# A nanobody interface with immunity protein 70

The target is immunity protein 70 of a polymorphic toxin system from Aureimonas, possibly a single domain of it. Its binding site consists mostly of loops, with some helical residues, and mixes acidic and aromatic side chains.

Target sequence: MIDGRMSLDGTSVEDRIEGSVYRARDEFETLDAIVTNGIRSWQFQGDDLIEFVRRCIYAMVDAGAKPFDGDIGGVAPNFYPTDRWGTTREDIADSLIAEWQRQGGGELPFWSYAFAFVEDYYPDGWPEPRR

Starting nanobody (VHH): EVQLVESGGGLVQPGGSLRLSCAASDYTFRHLNLGWYRQAPGKGREFVAAIGVVGNTDYADSVKGRFTISRDNSKNTVYLQMNSLRAEDTAVYYCAAWWVSSEEPQYWGQGTQVTVSS

Residues are numbered sequentially along each chain, not by an antibody scheme. All structures and binding outcomes here are computed predictions rather than measurements.

At the start, the binder's CDR1 loop meets target D26, E27, D120 and Y121. CDR2 rests against target F79, W111 and Y121, while CDR3 lies along target Y121 to P123. Each candidate edits the best binder so far, called the baseline.

## The CDR1 and CDR2 surface

The first candidate carries R30N in CDR1, and its predicted binding outlook is negative. Binder R30 forms a salt bridge with target D26 and lies against target E27. The variant has no reliable modelled placement, but the shorter, neutral asparagine probably gives up that charge pairing.

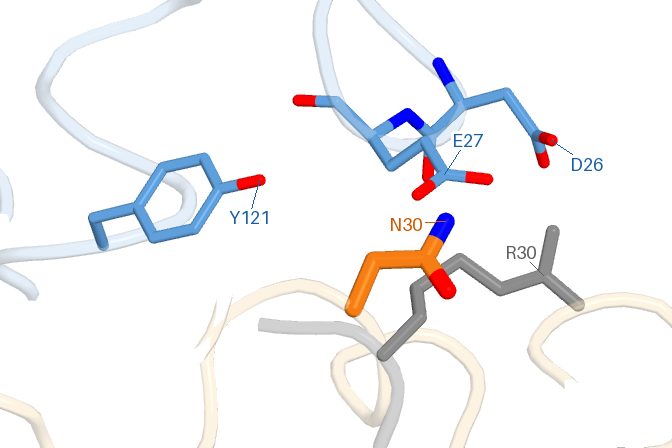
R30N beside target D26 and E27, with the old side chain gray, the new one orange and target residues blue. Throughout, dashed lines are the polar contacts of just the one model drawn; the discussion ignores those that don't recur across predictions.

Compared with the baseline, N33I, also in CDR1, is predicted to bind more weakly. Binder N33 only grazes target A76. Isoleucine replaces a polar amide with a branched hydrocarbon, but its position is uncertain, and the contacts do not explain the loss.

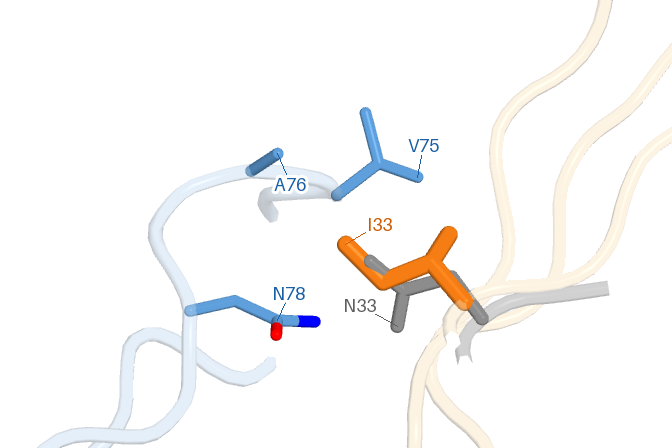
N33I beside target V75, A76 and N78.

In CDR2, V54I outperforms the baseline in predicted binding. Binder V54 rests against target F79 and W111. Isoleucine keeps these partners and also reaches target F28 and I72, while binder A50 gains contact with target V75. The extra carbon plausibly fills this hydrophobic patch more completely. V54I joins the baseline.

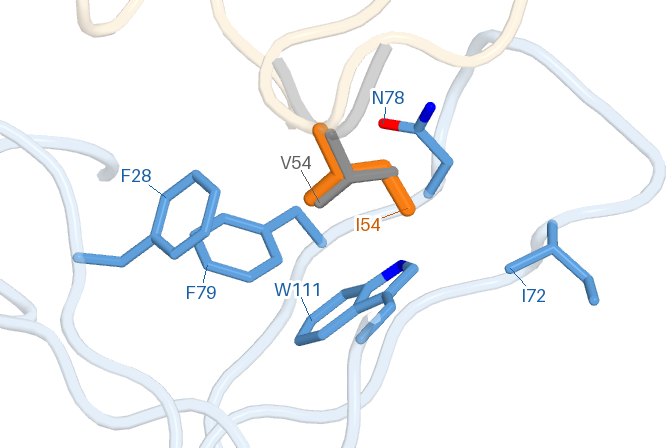
V54I among target F28, I72, F79 and W111.

Should N33L be adopted in CDR1, the target is expected to be held far more weakly. Binder N33 now skims target V75, A76 and N78. The leucine variant cannot be placed with confidence, and such light contacts leave the large drop unexplained.

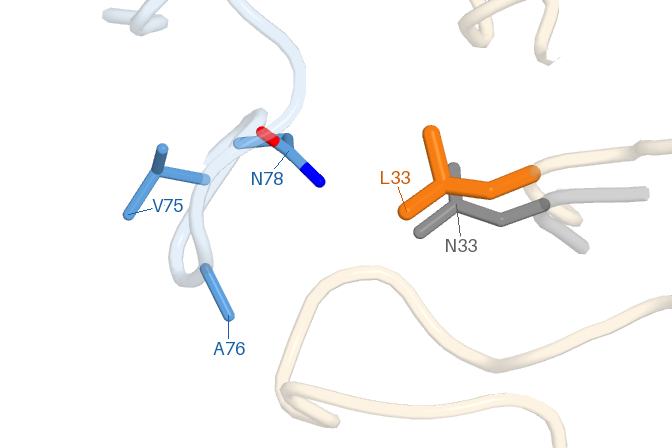
N33L beside target V75, A76 and N78.

The computed outcome of V53S in CDR2 is a large loss of engagement. Binder V53 sits against the rings of target F79 and Y121. No dependable arrangement emerges for the variant, but small, polar serine is probably a poor substitute for valine's nonpolar surface.

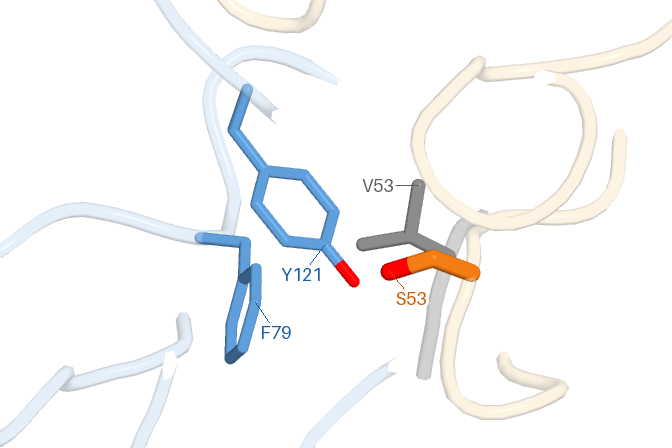
V53S overlaid on the baseline pose, near target F79 and Y121.

## Around the target's D120 to Y122 stretch

If V53S is tested together with the CDR3 edits V100S and S101Q, it is predicted to come out far behind the baseline. Before editing, binder V53 contacts target F79 and Y121, and binder V100 contacts target Y121 and Y122. Binder S101 lies against target Y122 and hydrogen-bonds to target E128. The new contacts are unresolved. Because V53S alone is already very costly, this candidate says little about either CDR3 edit.

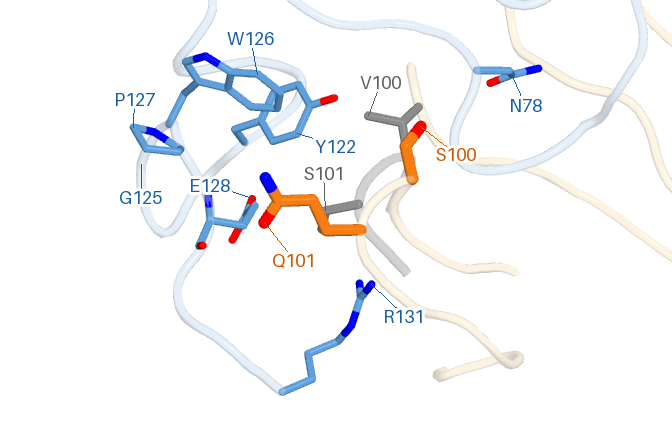
V100S and S101Q overlaid on the baseline pose, near target N78, Y122 and E128.

For H31S and N33P in CDR1 with I51L in CDR2, the predicted binding outlook is negative. Binder H31 hydrogen-bonds to the backbone of target D26 and leans on target D120 and Y121, whereas binder N33 and I51 merely brush the loop around target V75. Serine may be too short to replace histidine, and proline may distort CDR1. However, the bound geometry is unclear and no edit is isolated.

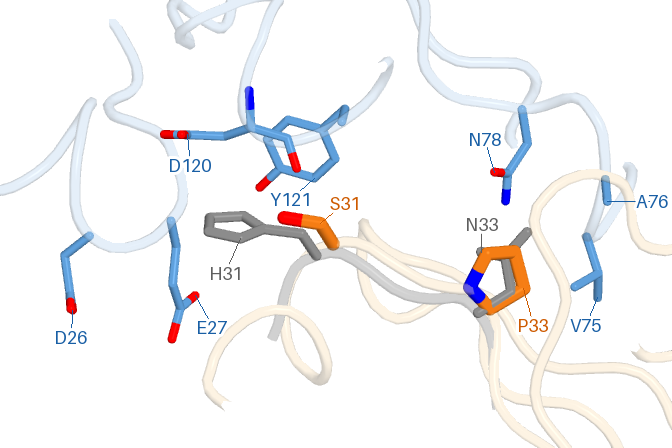
H31S and N33P overlaid on the baseline pose, near target D26, N78, D120 and Y121.

Against the baseline, H31R with the CDR2 edit N56S is predicted to bind far more weakly. Both original residues hydrogen-bond to the target backbone, binder H31 at target D26 and binder N56 at target G74. Disturbing those bonds may be the cost, although without a trustworthy pose neither edit can be singled out.

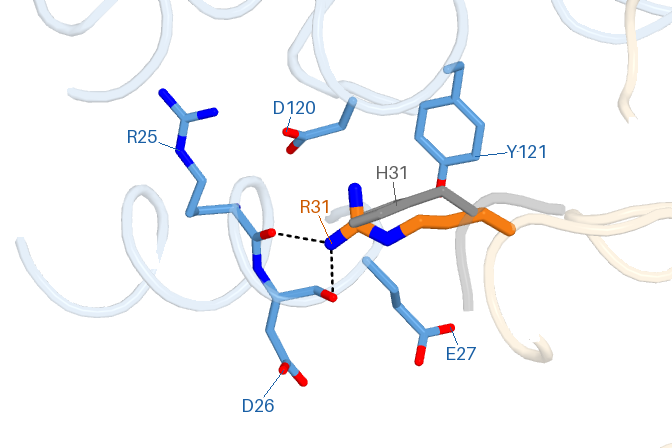
H31R near target R25, D26, D120 and Y121.

H31W alone underperforms the baseline in predicted binding by a wide margin. The model gives no clear picture of what replaces histidine's contacts with target D26, D120 and Y121. A broad, rigid indole may fit poorly between these residues.

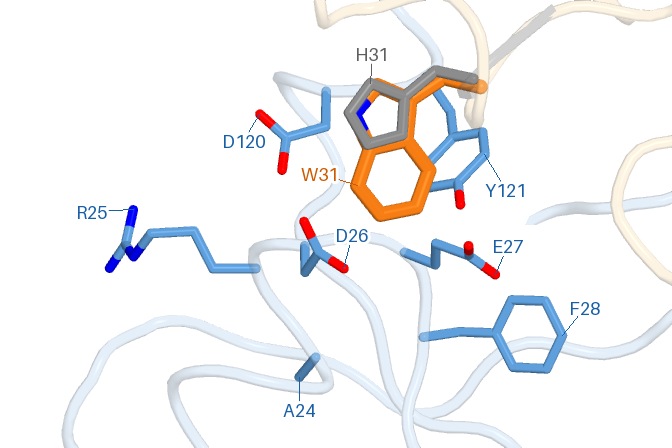
H31W overlaid on the baseline pose, near target D26, D120 and Y121.

## The edges of CDR2 and CDR3

Should G55R in CDR2 and E103D in CDR3 be adopted, the target is expected to be held more tightly. Neither original residue has a consistent partner. Now binder R55 forms a salt bridge with target E27, and binder D103 hydrogen-bonds to the backbone of target A76. Binder V100 also gains target F79, although binder A50 leaves target V75 and binder N56 loses its bond to target G74. The gains, including a positive charge beside an acid, apparently outweigh the losses. Both edits enter the baseline and share the credit.

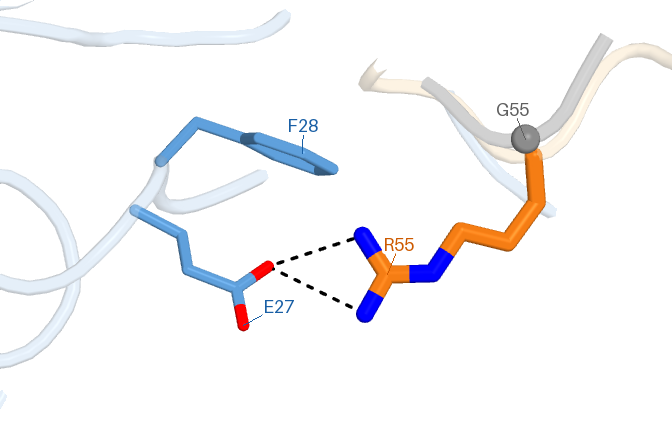
G55R beside target E27 and F28.

The computed outcome of W99L in CDR3 is essentially no change in engagement. Binder W99 covers target Y121 and P123. Leucine retains only the proline contact, and binder D103 loses its bond to target A76. The large ring thus seems dispensable, but the baseline keeps W99.

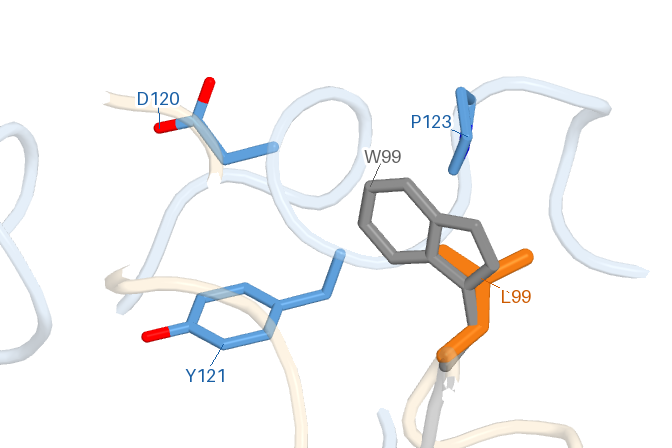
W99L near target D120, Y121 and P123.

If N33G is tested with the CDR3 edits S102L and D103E, it is predicted to fall far behind the baseline. Glycine loses a faint contact with target N78, while leucine, like the serine before it, only grazes target A76. Binder E103 rests on target A76 without aspartate's hydrogen bond, and the binder's framework residue N73 stops packing against target E27. The missing bond or a more flexible CDR1 may contribute, but the causes cannot be separated.

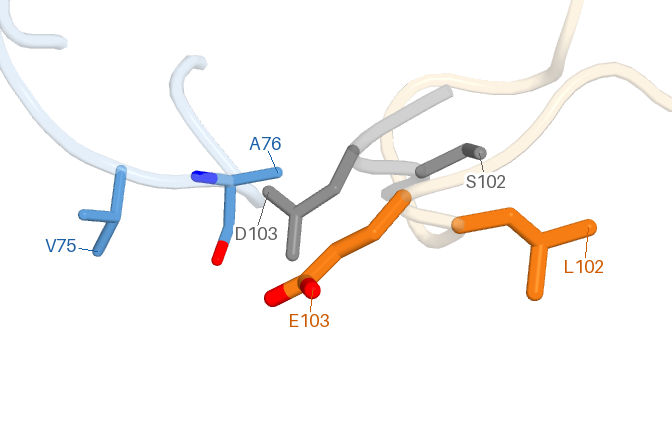
S102L and D103E beside target V75 and A76.

## Along the target's G70 to F79 loop

For N56D in CDR2, the predicted binding outlook is neutral. Binder N56 now lies against target I72, whereas aspartate only skims target G73, G74 and N78. Elsewhere, binder R30 gains packing with target D26 and binder N73 loses packing with target E27. These shifts may roughly cancel, and the baseline is unchanged.

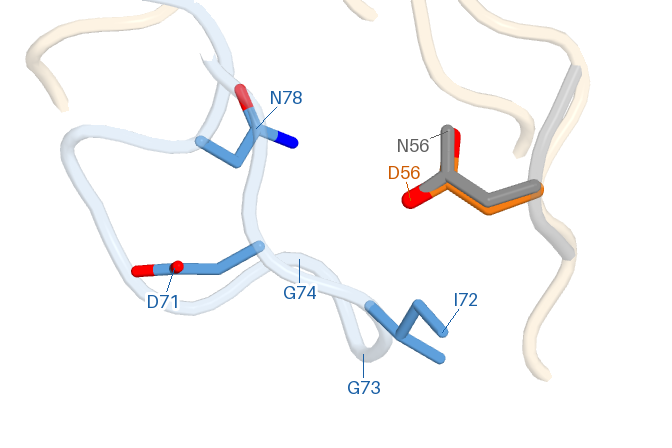
N56D near target D71, I72, G73, G74 and N78.

Compared with the baseline, the candidate combining H31R, N33L and N56S is predicted to bind more tightly. Binder R31 keeps histidine's bond to the target D26 backbone and its packing with target D120 and Y121. It exchanges a backbone hydrogen bond at target D120 for a salt bridge and also bonds to the backbone of target R25. Binder L33 settles against target I72 and N78, where asparagine only brushed the latter.

Binder S56 trades contact with target I72 for side-chain and backbone hydrogen bonds to target D71. The backbones of binder V53 and I54 also bond to that aspartate, and V53 gains target F28. All three edits are carried forward.

Recall that N33L alone, and H31R with N56S, fare very poorly on the earlier baseline. The difference may come from combining them, from the presence of G55R and E103D, or from both.

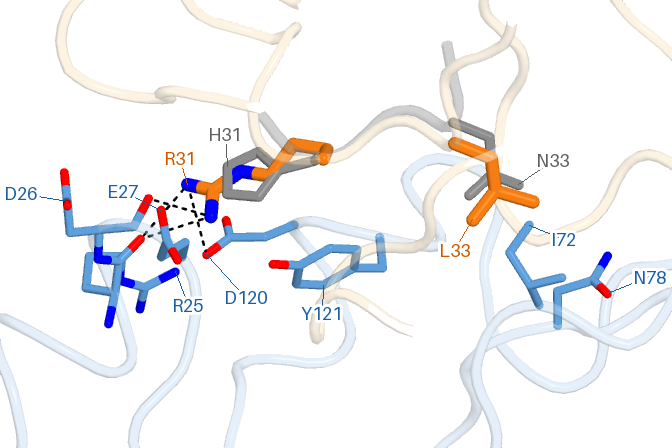
H31R and N33L near target R25, D26, I72, N78 and D120.

In CDR3, V100P outperforms the baseline in predicted binding. Proline preserves valine's backbone hydrogen bonds with target N78 and its packing against target F79 and Y122. It releases target Y121, which now hydrogen-bonds with binder R31. The ring may steady the loop in its bound shape. V100P is kept.

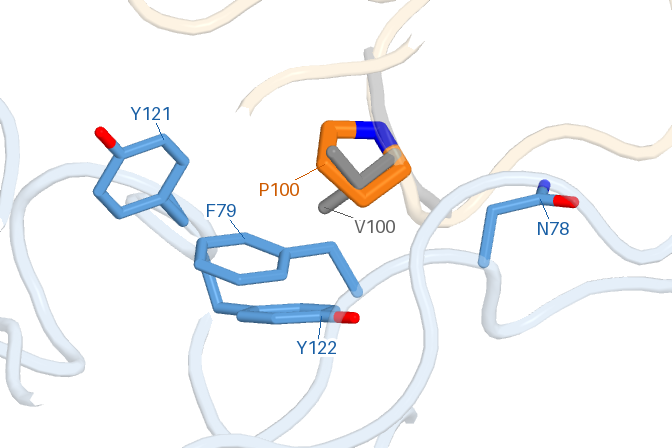
V100P among target N78, F79, Y121 and Y122.

## The interface as a whole

The best design carries H31R, N33L, V54I, G55R, N56S, V100P and E103D. It is predicted to bind far better than the starting nanobody, and its interface is modelled with confidence.

Final sequence: EVQLVESGGGLVQPGGSLRLSCAASDYTFRRLLLGWYRQAPGKGREFVAAIGVIRSTDYADSVKGRFTISRDNSKNTVYLQMNSLRAEDTAVYYCAAWWPSSDEPQYWGQGTQVTVSS

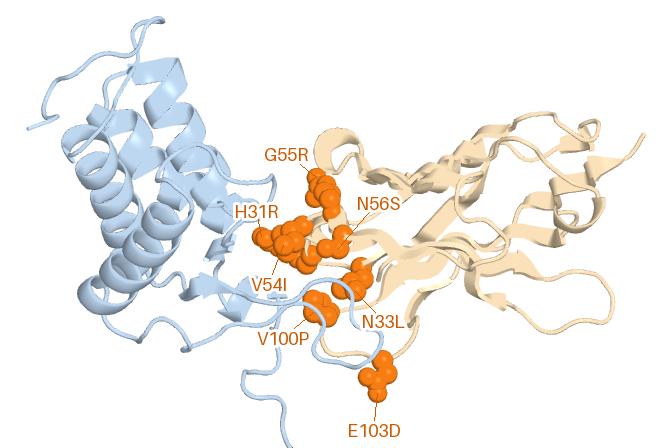
The final complex, with the target pale blue, the binder pale orange and side chains that differ from the start as orange spheres.

The predictions favor arginines facing the target's acids: binder R30 at target D26, binder R31 at target D120 and binder R55 at target E27. They also favor nonpolar side chains on the aromatic patch, with binder V53 and I54 covering target F28, F79, W111 and Y121, and binder P100 meeting target F79 and Y122.

Along the target's G70 to F79 loop, the favored design uses binder S56 and the CDR2 backbone to hydrogen-bond with target D71. Binder L33 lies against target I72 and N78, and binder D103 bonds to the target A76 backbone. Support for binder R31, L33, R55, S56 and D103 comes only from grouped edits, so they are best kept together.

The predictions argue against replacing binder R30 with a short neutral residue, making position 53 small and polar, placing tryptophan at position 31, or introducing a branched hydrocarbon at position 33 without the accompanying edits.